The starting design is a 94-residue minibinder that lays two helices and a terminal loop against its target, a four helix bundle protein from Kingella negevensis. All structures here are computed, and every verdict on binding is a prediction drawn from a modelled interface, never a measurement.

Target sequence: MNHPINGAINSCVQREAARLFRLAKCYGEQSFDGDAIAANKAHGLFERLRGMEQCARLLCMYDDALAIKQMCEQLQNLQAAWRAQ

Starting design: NKLAGLSLLERLIARRRRPKRKGYPSGLKDFVKGMRENLREKLKEEGMEDEEEIEKIADEIVDKEMDKRAPEMAKKFEEELDELDKNPKDLGWN

Modelled complex:
Amino acid sequence: MNHPINGAINSCVQREAARLFRLAKCYGEQSFDGDAIAANKAHGLFERLRGMEQCARLLCMYDDALAIKQMCEQLQNLQAAWRAQ
Amino acid sequence: NKLAGLSLLERLIARRRRPKRKGYPSGLKDFVKGMRENLREKLKEEGMEDEEEIEKIADEIVDKEMDKRAPEMAKKFEEELDELDKNPKDLGWN
């Protein structure tokens, strides 16, 4: 479990995942407003995050896999929250 | 070259009968990029200073590891795709 101090652990895999996560979040917000292109982009970015998580698990990089899984779960929660509005 | 490991895994995945999904295998490229960057940082921390040699060695090591793991990874990707086809809603993004 990462503590706030340990949140500064510098994994480039997690940084790449975080970049995809922020883009997916941005396009997901736009897609809720009815932008079909944004919806397609958000879905593709989510799939890329899922693929990164799979790769991390296969290489026994479990800290990275967990962090990426949490990003995917956050996106799913955001989508559910947007749909409830 | 730098893409040899990705090329093998991409070929194994492409031999599947099932439809390809958008972004697949682009998540693999993002992961490999992160892996290479991690190893480059480690090589610098260990005292290497030649940026071209650092890049070459990091790419070679990561590509070799991905080639070594490619058959297992392709099989696991196939299994997860089969599960997604059974329950598309479990993708979690609509």

On the binder's first helix, Phe31 sits in a hydrophobic patch of the target, while Asp30, Lys33 and Glu41 form salt bridges with target Arg48, Glu16 and Arg15. The second helix runs past target Gln54, Arg57 and Leu58, and the loop carries Trp93 to a separate patch around target Phe46. Each variant is compared with its parent, the best design up to that point.

## Gly34 to Phe and Trp93 to Gln

Binder Gly34, which grazes target Cys12 and Val13, becomes Phe. Binder Trp93, which rests on target Gly28, Ala42, His43, Phe46, Leu75 and Gln79, becomes Gln. Together these substitutions are predicted to strongly disfavor binding. The variant has no reliable placement on the target. Phenylalanine may crowd a close approach, and glutamine probably cannot replace the broad indole surface, but the effects cannot be separated.

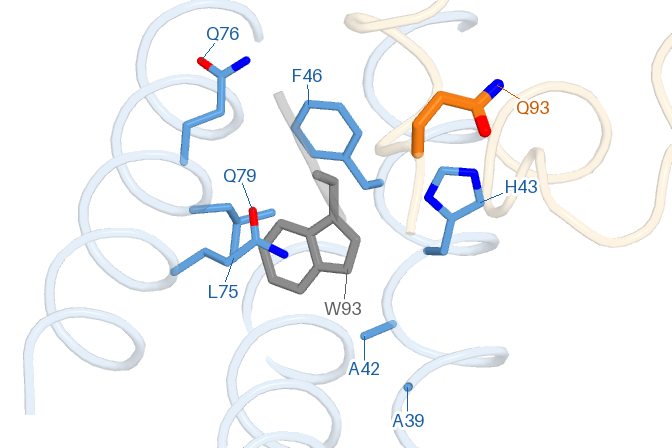
Trp93 to Gln, overlaid on the parent's pose near target His43, Phe46 and Leu75, with the old side chain gray, the new one orange and target residues blue. Dashes in these pictures mark polar contacts in a single prediction; the description keeps to bonds found in a majority of the models.

## Ala70 to Asn

Binder Ala70, in the second helix, has no consistent contact with the target. Swapping in Asn is expected to leave a much weaker binder, and no dependable pose emerges. Contacts do not explain this; asparagine, a poorer helix former, may disturb the binder's own fold.

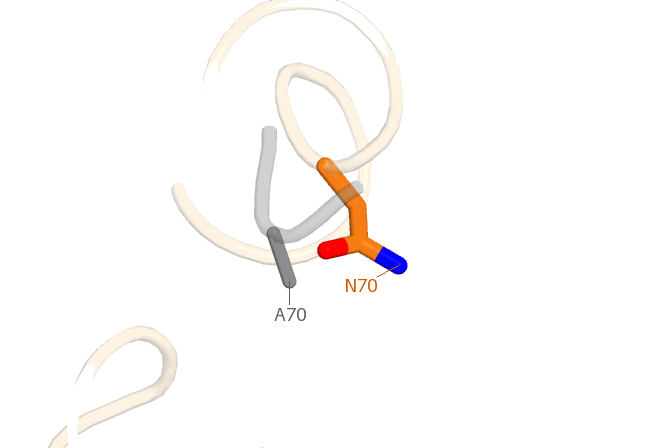
Ala70 to Asn, overlaid on the parent's pose, with no target residue near enough to draw.

## Asp30 to Trp and Trp93 to Asn

Binder Asp30, which pairs with target Arg48 and touches Leu20 and Met52, becomes Trp, while Trp93 on the Phe46 patch becomes Asn. In silico, affinity declines steeply. The model cannot place this variant with confidence. Losing a salt bridge, adding bulk and removing the loop's aromatic anchor could each contribute.

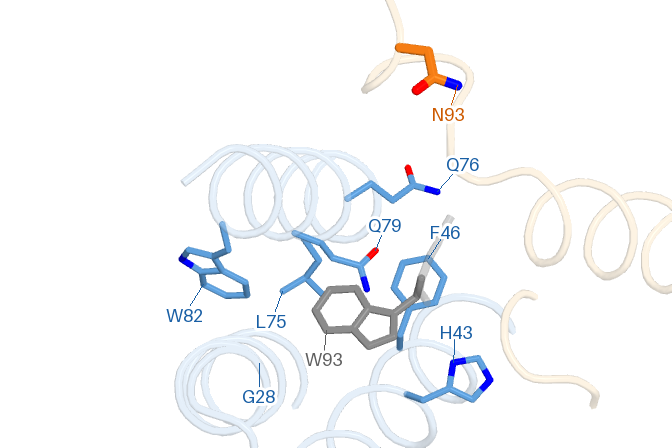
Trp93 to Asn, overlaid on the parent's pose near target His43, Phe46, Leu75 and Trp82.

## Lys76 to Tyr and Asp90 to Glu

Binder Lys76, lying against target Leu58, becomes Tyr, and the loop's Asp90, which brushes target Arg50 and Gln76, becomes Glu. The modelled grip is looser than before. Tyr76 still meets Leu58, and Glu90 skims only Gln76. The ring finds no new partner, but such small contact changes identify no clear cause.

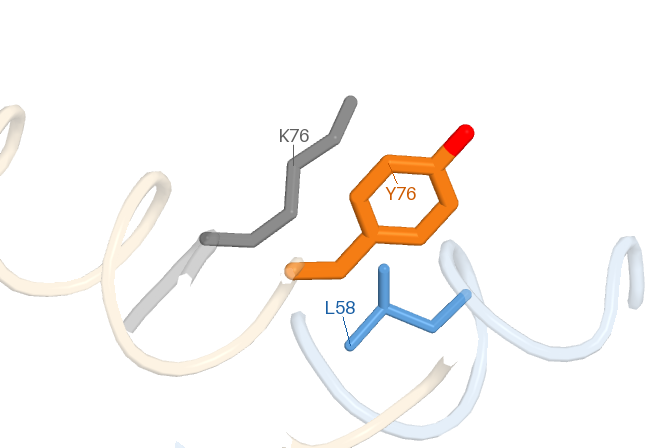
Lys76 to Tyr beside target Leu58.

## Gly27 to Ala and Gly34 to Ala

Both first-helix glycines become Ala. Gly27 lightly touches target Arg48 and Met52, as Gly34 does Cys12 and Val13. Adding these methyl groups should make binding far weaker, by prediction. No trustworthy pose remains. Alanine ordinarily stabilizes a helix, so the likelier explanation is that at least one site lies too near the target for a side chain.

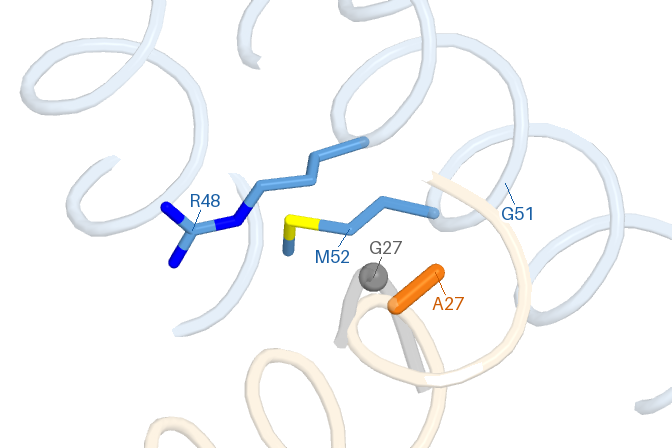
Gly27 to Ala near target Arg48, Gly51 and Met52.

## Lys33 to Met

The binder is changed by Lys33 to Met, replacing a residue that forms a salt bridge with target Glu16 but also lies near the like-charged Arg19. What follows for predicted binding is impairment. Met33 hardly reaches Glu16, suggesting that the attraction was worth more than the repulsion cost.

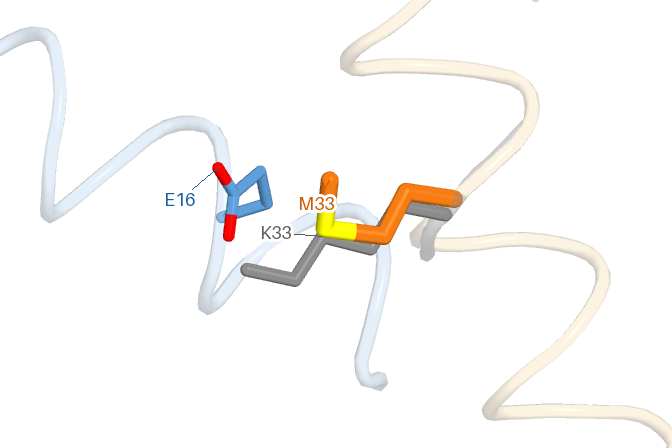
Lys33 to Met beside target Glu16.

## Ser26 to Ile and Phe77 to Leu

Binder Ser26, against target Arg48, becomes Ile, and Phe77, against target Gln54, becomes Leu. The pair is computed to disfavor binding. Ile26 touches both Glu47 and Arg48 of the target, whereas Leu77 only grazes Gln54 and Leu58. This variant alone cannot assign the loss to either.

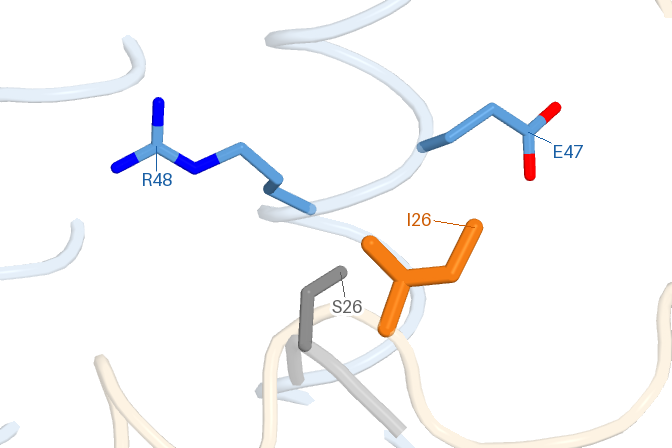
Ser26 to Ile near target Glu47 and Arg48, with the parent overlaid on the new pose.

## Phe77 to Leu

Here binder Phe77, the neighbor of target Gln54, is changed by itself. Swapping in Leu is predicted to leave an about equally good binder. Leu77 again makes only glancing contact with target Gln54 and Leu58, so the ring seems dispensable. The preceding loss therefore points to Ile26, or to the combination, in this parent.

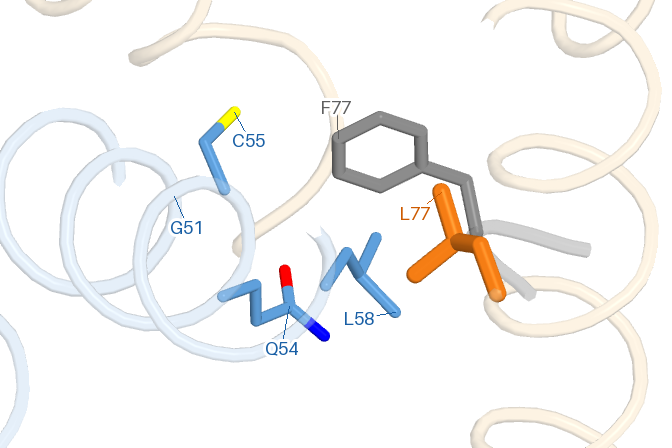
Phe77 to Leu near target Gln54, Cys55 and Leu58.

## Phe31 to Ala

Binder Phe31, nestled among target Val13, Met52, Cys55, Ala56, Leu59 and Met61, becomes Ala. In silico, affinity declines relative to the parent. Ala31 reaches only Met52 and Cys55, probably leaving the patch underfilled, and binder Lys33 loses its salt bridge. New contacts from binder Arg21 and Tyr24 do not compensate.

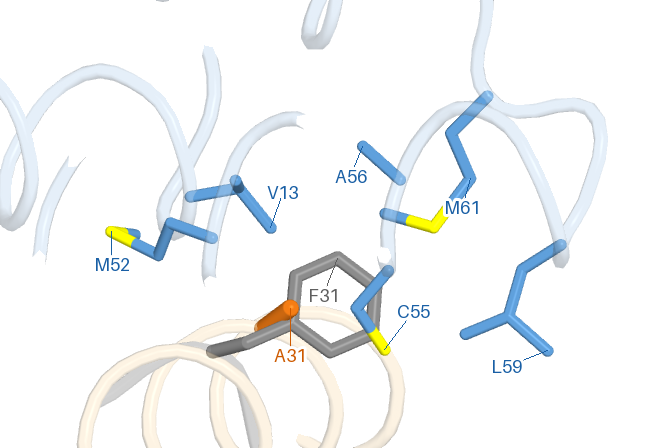
Phe31 to Ala among target Val13, Met52, Cys55, Ala56, Leu59 and Met61.

## Pro25 to Lys

Binder Pro25, in the first helix and without a regular target partner, becomes Lys. The predicted grip is tighter than before, and this variant becomes the parent. Lys25 has no steady partner either, but binder Arg21 gains a salt bridge to target Glu47, and Tyr24 settles on target Arg50 and Gly51. Removing a proline may let this stretch of helix fit better while Phe31 stays in place.

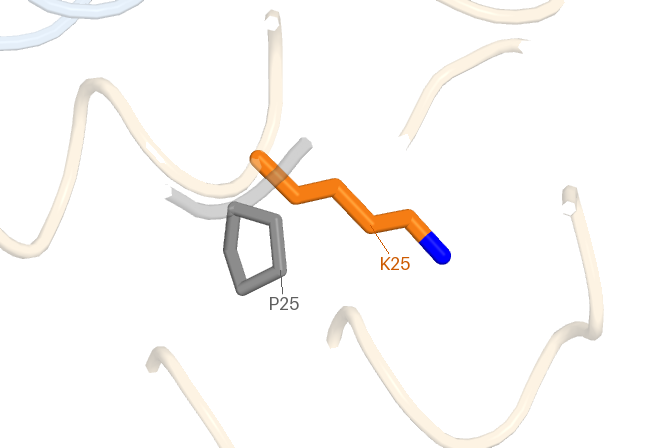
Pro25 to Lys, with no target residue near enough to draw.

## Arg21 to Glu and Asp90 to Gln

Binder Arg21, now paired with target Glu47, becomes Glu, and Asp90, whose backbone hydrogen-bonds to target Arg50, becomes Gln. Adding both is expected to make binding much weaker. Neither new residue holds a stable contact. Charge reversal near Glu47 is a plausible cause, although the loop substitution may share the responsibility.

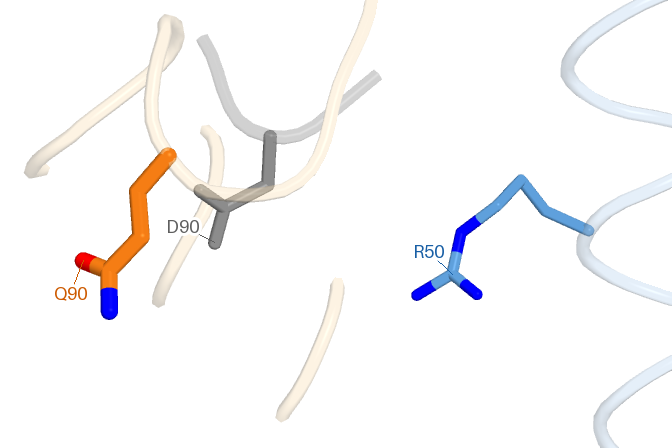
Asp90 to Gln near target Arg50.

## Phe31 to Tyr

The binder is changed by Phe31 to Tyr, adding a hydroxyl to the ring in the hydrophobic patch. The computed consequence is impaired binding. Tyr31 keeps the same neighbors and hydrogen-bonds to target Asp64, but binder Gly23, Asp30 and Lys33 lose contacts with target Glu47, Leu20 and Glu16, respectively. Accommodating the hydroxyl may unsettle the rest of the helix.

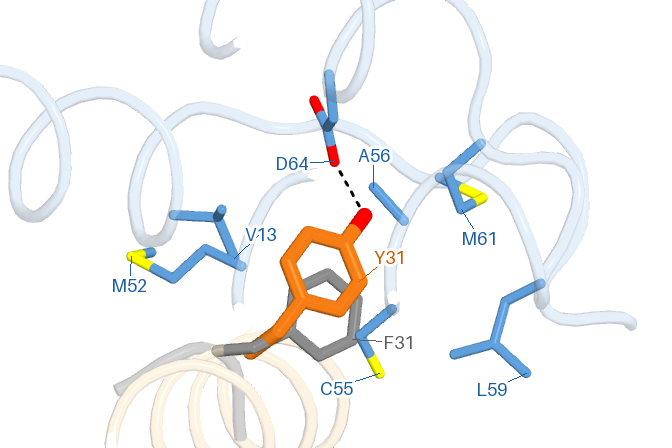
Phe31 to Tyr among target Val13, Met52, Leu59, Met61 and Asp64.

## Ser26 to Ile and Phe31 to Tyr

Binder Ser26, beside target Arg48, becomes Ile, and Phe31 in the hydrophobic patch again becomes Tyr. This combination is predicted to favor binding, and both substitutions pass into the new parent. Ile26 lies on Arg48, Tyr31 bonds to target Asp64, and binder Tyr24 gains target Glu47, although the Lys33 salt bridge is lost. Since Tyr31 alone fares worse, Ile26 makes the difference, perhaps by covering the aliphatic stem of Arg48. Its earlier showing with Leu77 suggests that the benefit depends on context.

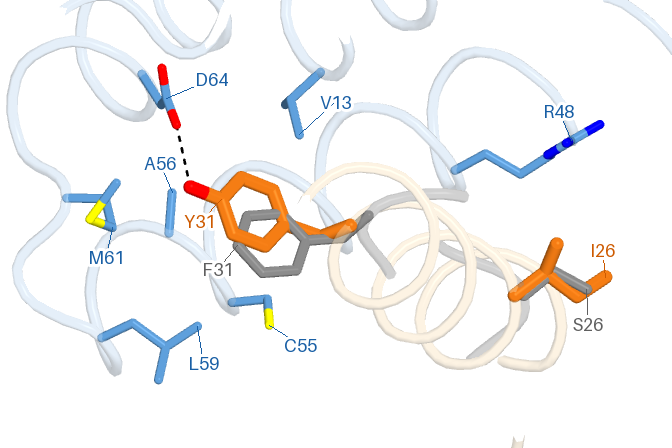
Ser26 to Ile and Phe31 to Tyr, with target Arg48, Val13, Leu59, Met61 and Asp64.

## Pro19 to Ser and Tyr31 to Phe

Binder Pro19, which has no lasting target contact, becomes Ser, and Tyr31, bonded to target Asp64, reverts to Phe. Swapping these in is expected to give a stronger binder, and both are carried forward. The pose shifts: Ser19 brushes target His43 and Glu47, Phe31 gives up Asp64 and regains Met52, and binder Lys20 replaces Arg21 as the salt-bridge partner of Glu47. Relief of a proline constraint and a better hydrophobic fit are both plausible, but neither is isolated.

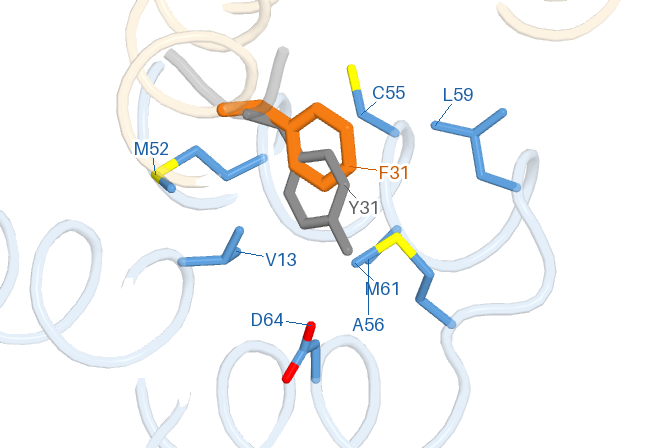
Tyr31 to Phe among target Val13, Met52, Leu59, Met61 and Asp64.

## Glu41 to Gln

Binder Glu41, which touches target Cys12 and pairs with Arg15, becomes Gln. In silico, affinity is on par with the parent, which is retained. Gln41 only skims both residues, so this peripheral salt bridge apparently contributes little.

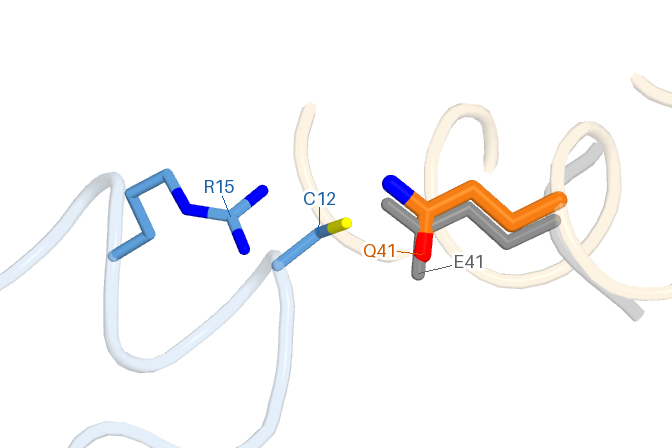
Glu41 to Gln near target Cys12 and Arg15.

## Gly23 to Gln and Lys33 to Glu

Binder Gly23, in light contact with target Glu47, Arg48 and Gly51, becomes Gln, and Lys33, again paired with target Glu16, becomes Glu. The modelled grip is far looser than before. The pose moves, neither new residue keeps a partner, and binder Lys20 parts from Glu47. Repulsion from Glu16 would fit the earlier loss with Met33, though added bulk at position 23 could also be responsible.

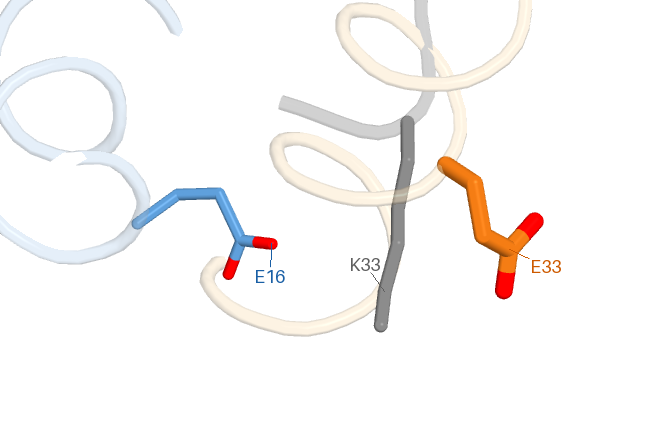
Lys33 to Glu near target Glu16.

## Asp30 to Glu

Binder Asp30, paired with target Arg48 and touching Leu20 and Met52, becomes Glu. Adding this methylene should leave predicted binding about the same, so the parent stands. In a shifted pose, Glu30 meets target Cys12, Val13 and the like-charged Glu16. The salt bridges at binder positions 30 and 33 disappear, perhaps offset by new contacts from binder Arg16 and Ser19 to target Glu47.

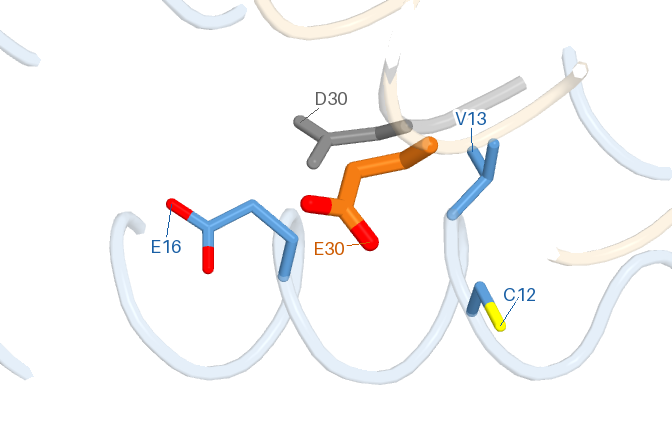
Asp30 to Glu near target Cys12, Val13 and Glu16, with the parent overlaid on the new pose.

## Tyr24 to Ser and Arg69 to Asn

The binder is changed by Tyr24 to Ser and Arg69 to Asn; the old residues rest on target Cys55 and Leu59, respectively. What follows is a severe predicted impairment, with no credible pose. Both substitutions shorten side chains that cover nonpolar target surface, and either or both may account for the loss.

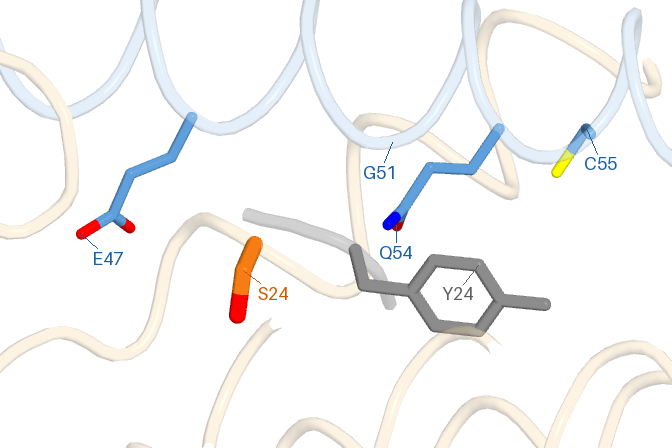
Tyr24 to Ser near target Glu47, Gly51, Gln54 and Cys55.

## What the target wants from a binder

The best design carries Pro19 to Ser, Pro25 to Lys and Ser26 to Ile. It is predicted to bind far better than the starting design, with a confidently modelled interface.

Final design: NKLAGLSLLERLIARRRRSKRKGYKIGLKDFVKGMRENLREKLKEEGMEDEEEIEKIADEIVDKEMDKRAPEMAKKFEEELDELDKNPKDLGWN

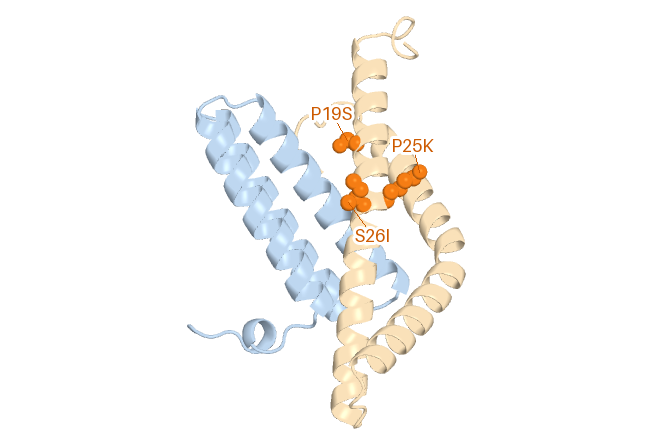
The final complex, with the target pale blue, the binder pale orange and side chains that differ from the start as orange spheres.

The predictions favor an aromatic ring at binder position 31, with Phe in the best design, filling the target patch between Val13, Met52 and Leu59. Binder Tyr24, Leu28, Met35, Met66, Arg69 and Met73 extend that cover over target Cys55, Leu58, Leu59 and Met61. Trp93 appears to anchor the loop at target Phe46, although it is never changed alone, and Ile26 suits target Arg48 in some backgrounds.

Around this core, the models prefer positive residues facing target Glu47 and Glu16, supplied by binder Lys20 and Lys33. They tolerate Glu for Asp30, Gln for Glu41 and Leu for Phe77, and both variants that remove a first-helix proline improve.

The predictions argue against shrinking Phe31, neutralizing Lys33 or placing Asn at position 70. On the less certain evidence of paired substitutions, they also discourage enlarging Gly23, Gly27 or Gly34, putting acidic residues at positions 21 and 33, and replacing Tyr24, Arg69 or Trp93 with smaller polar side chains.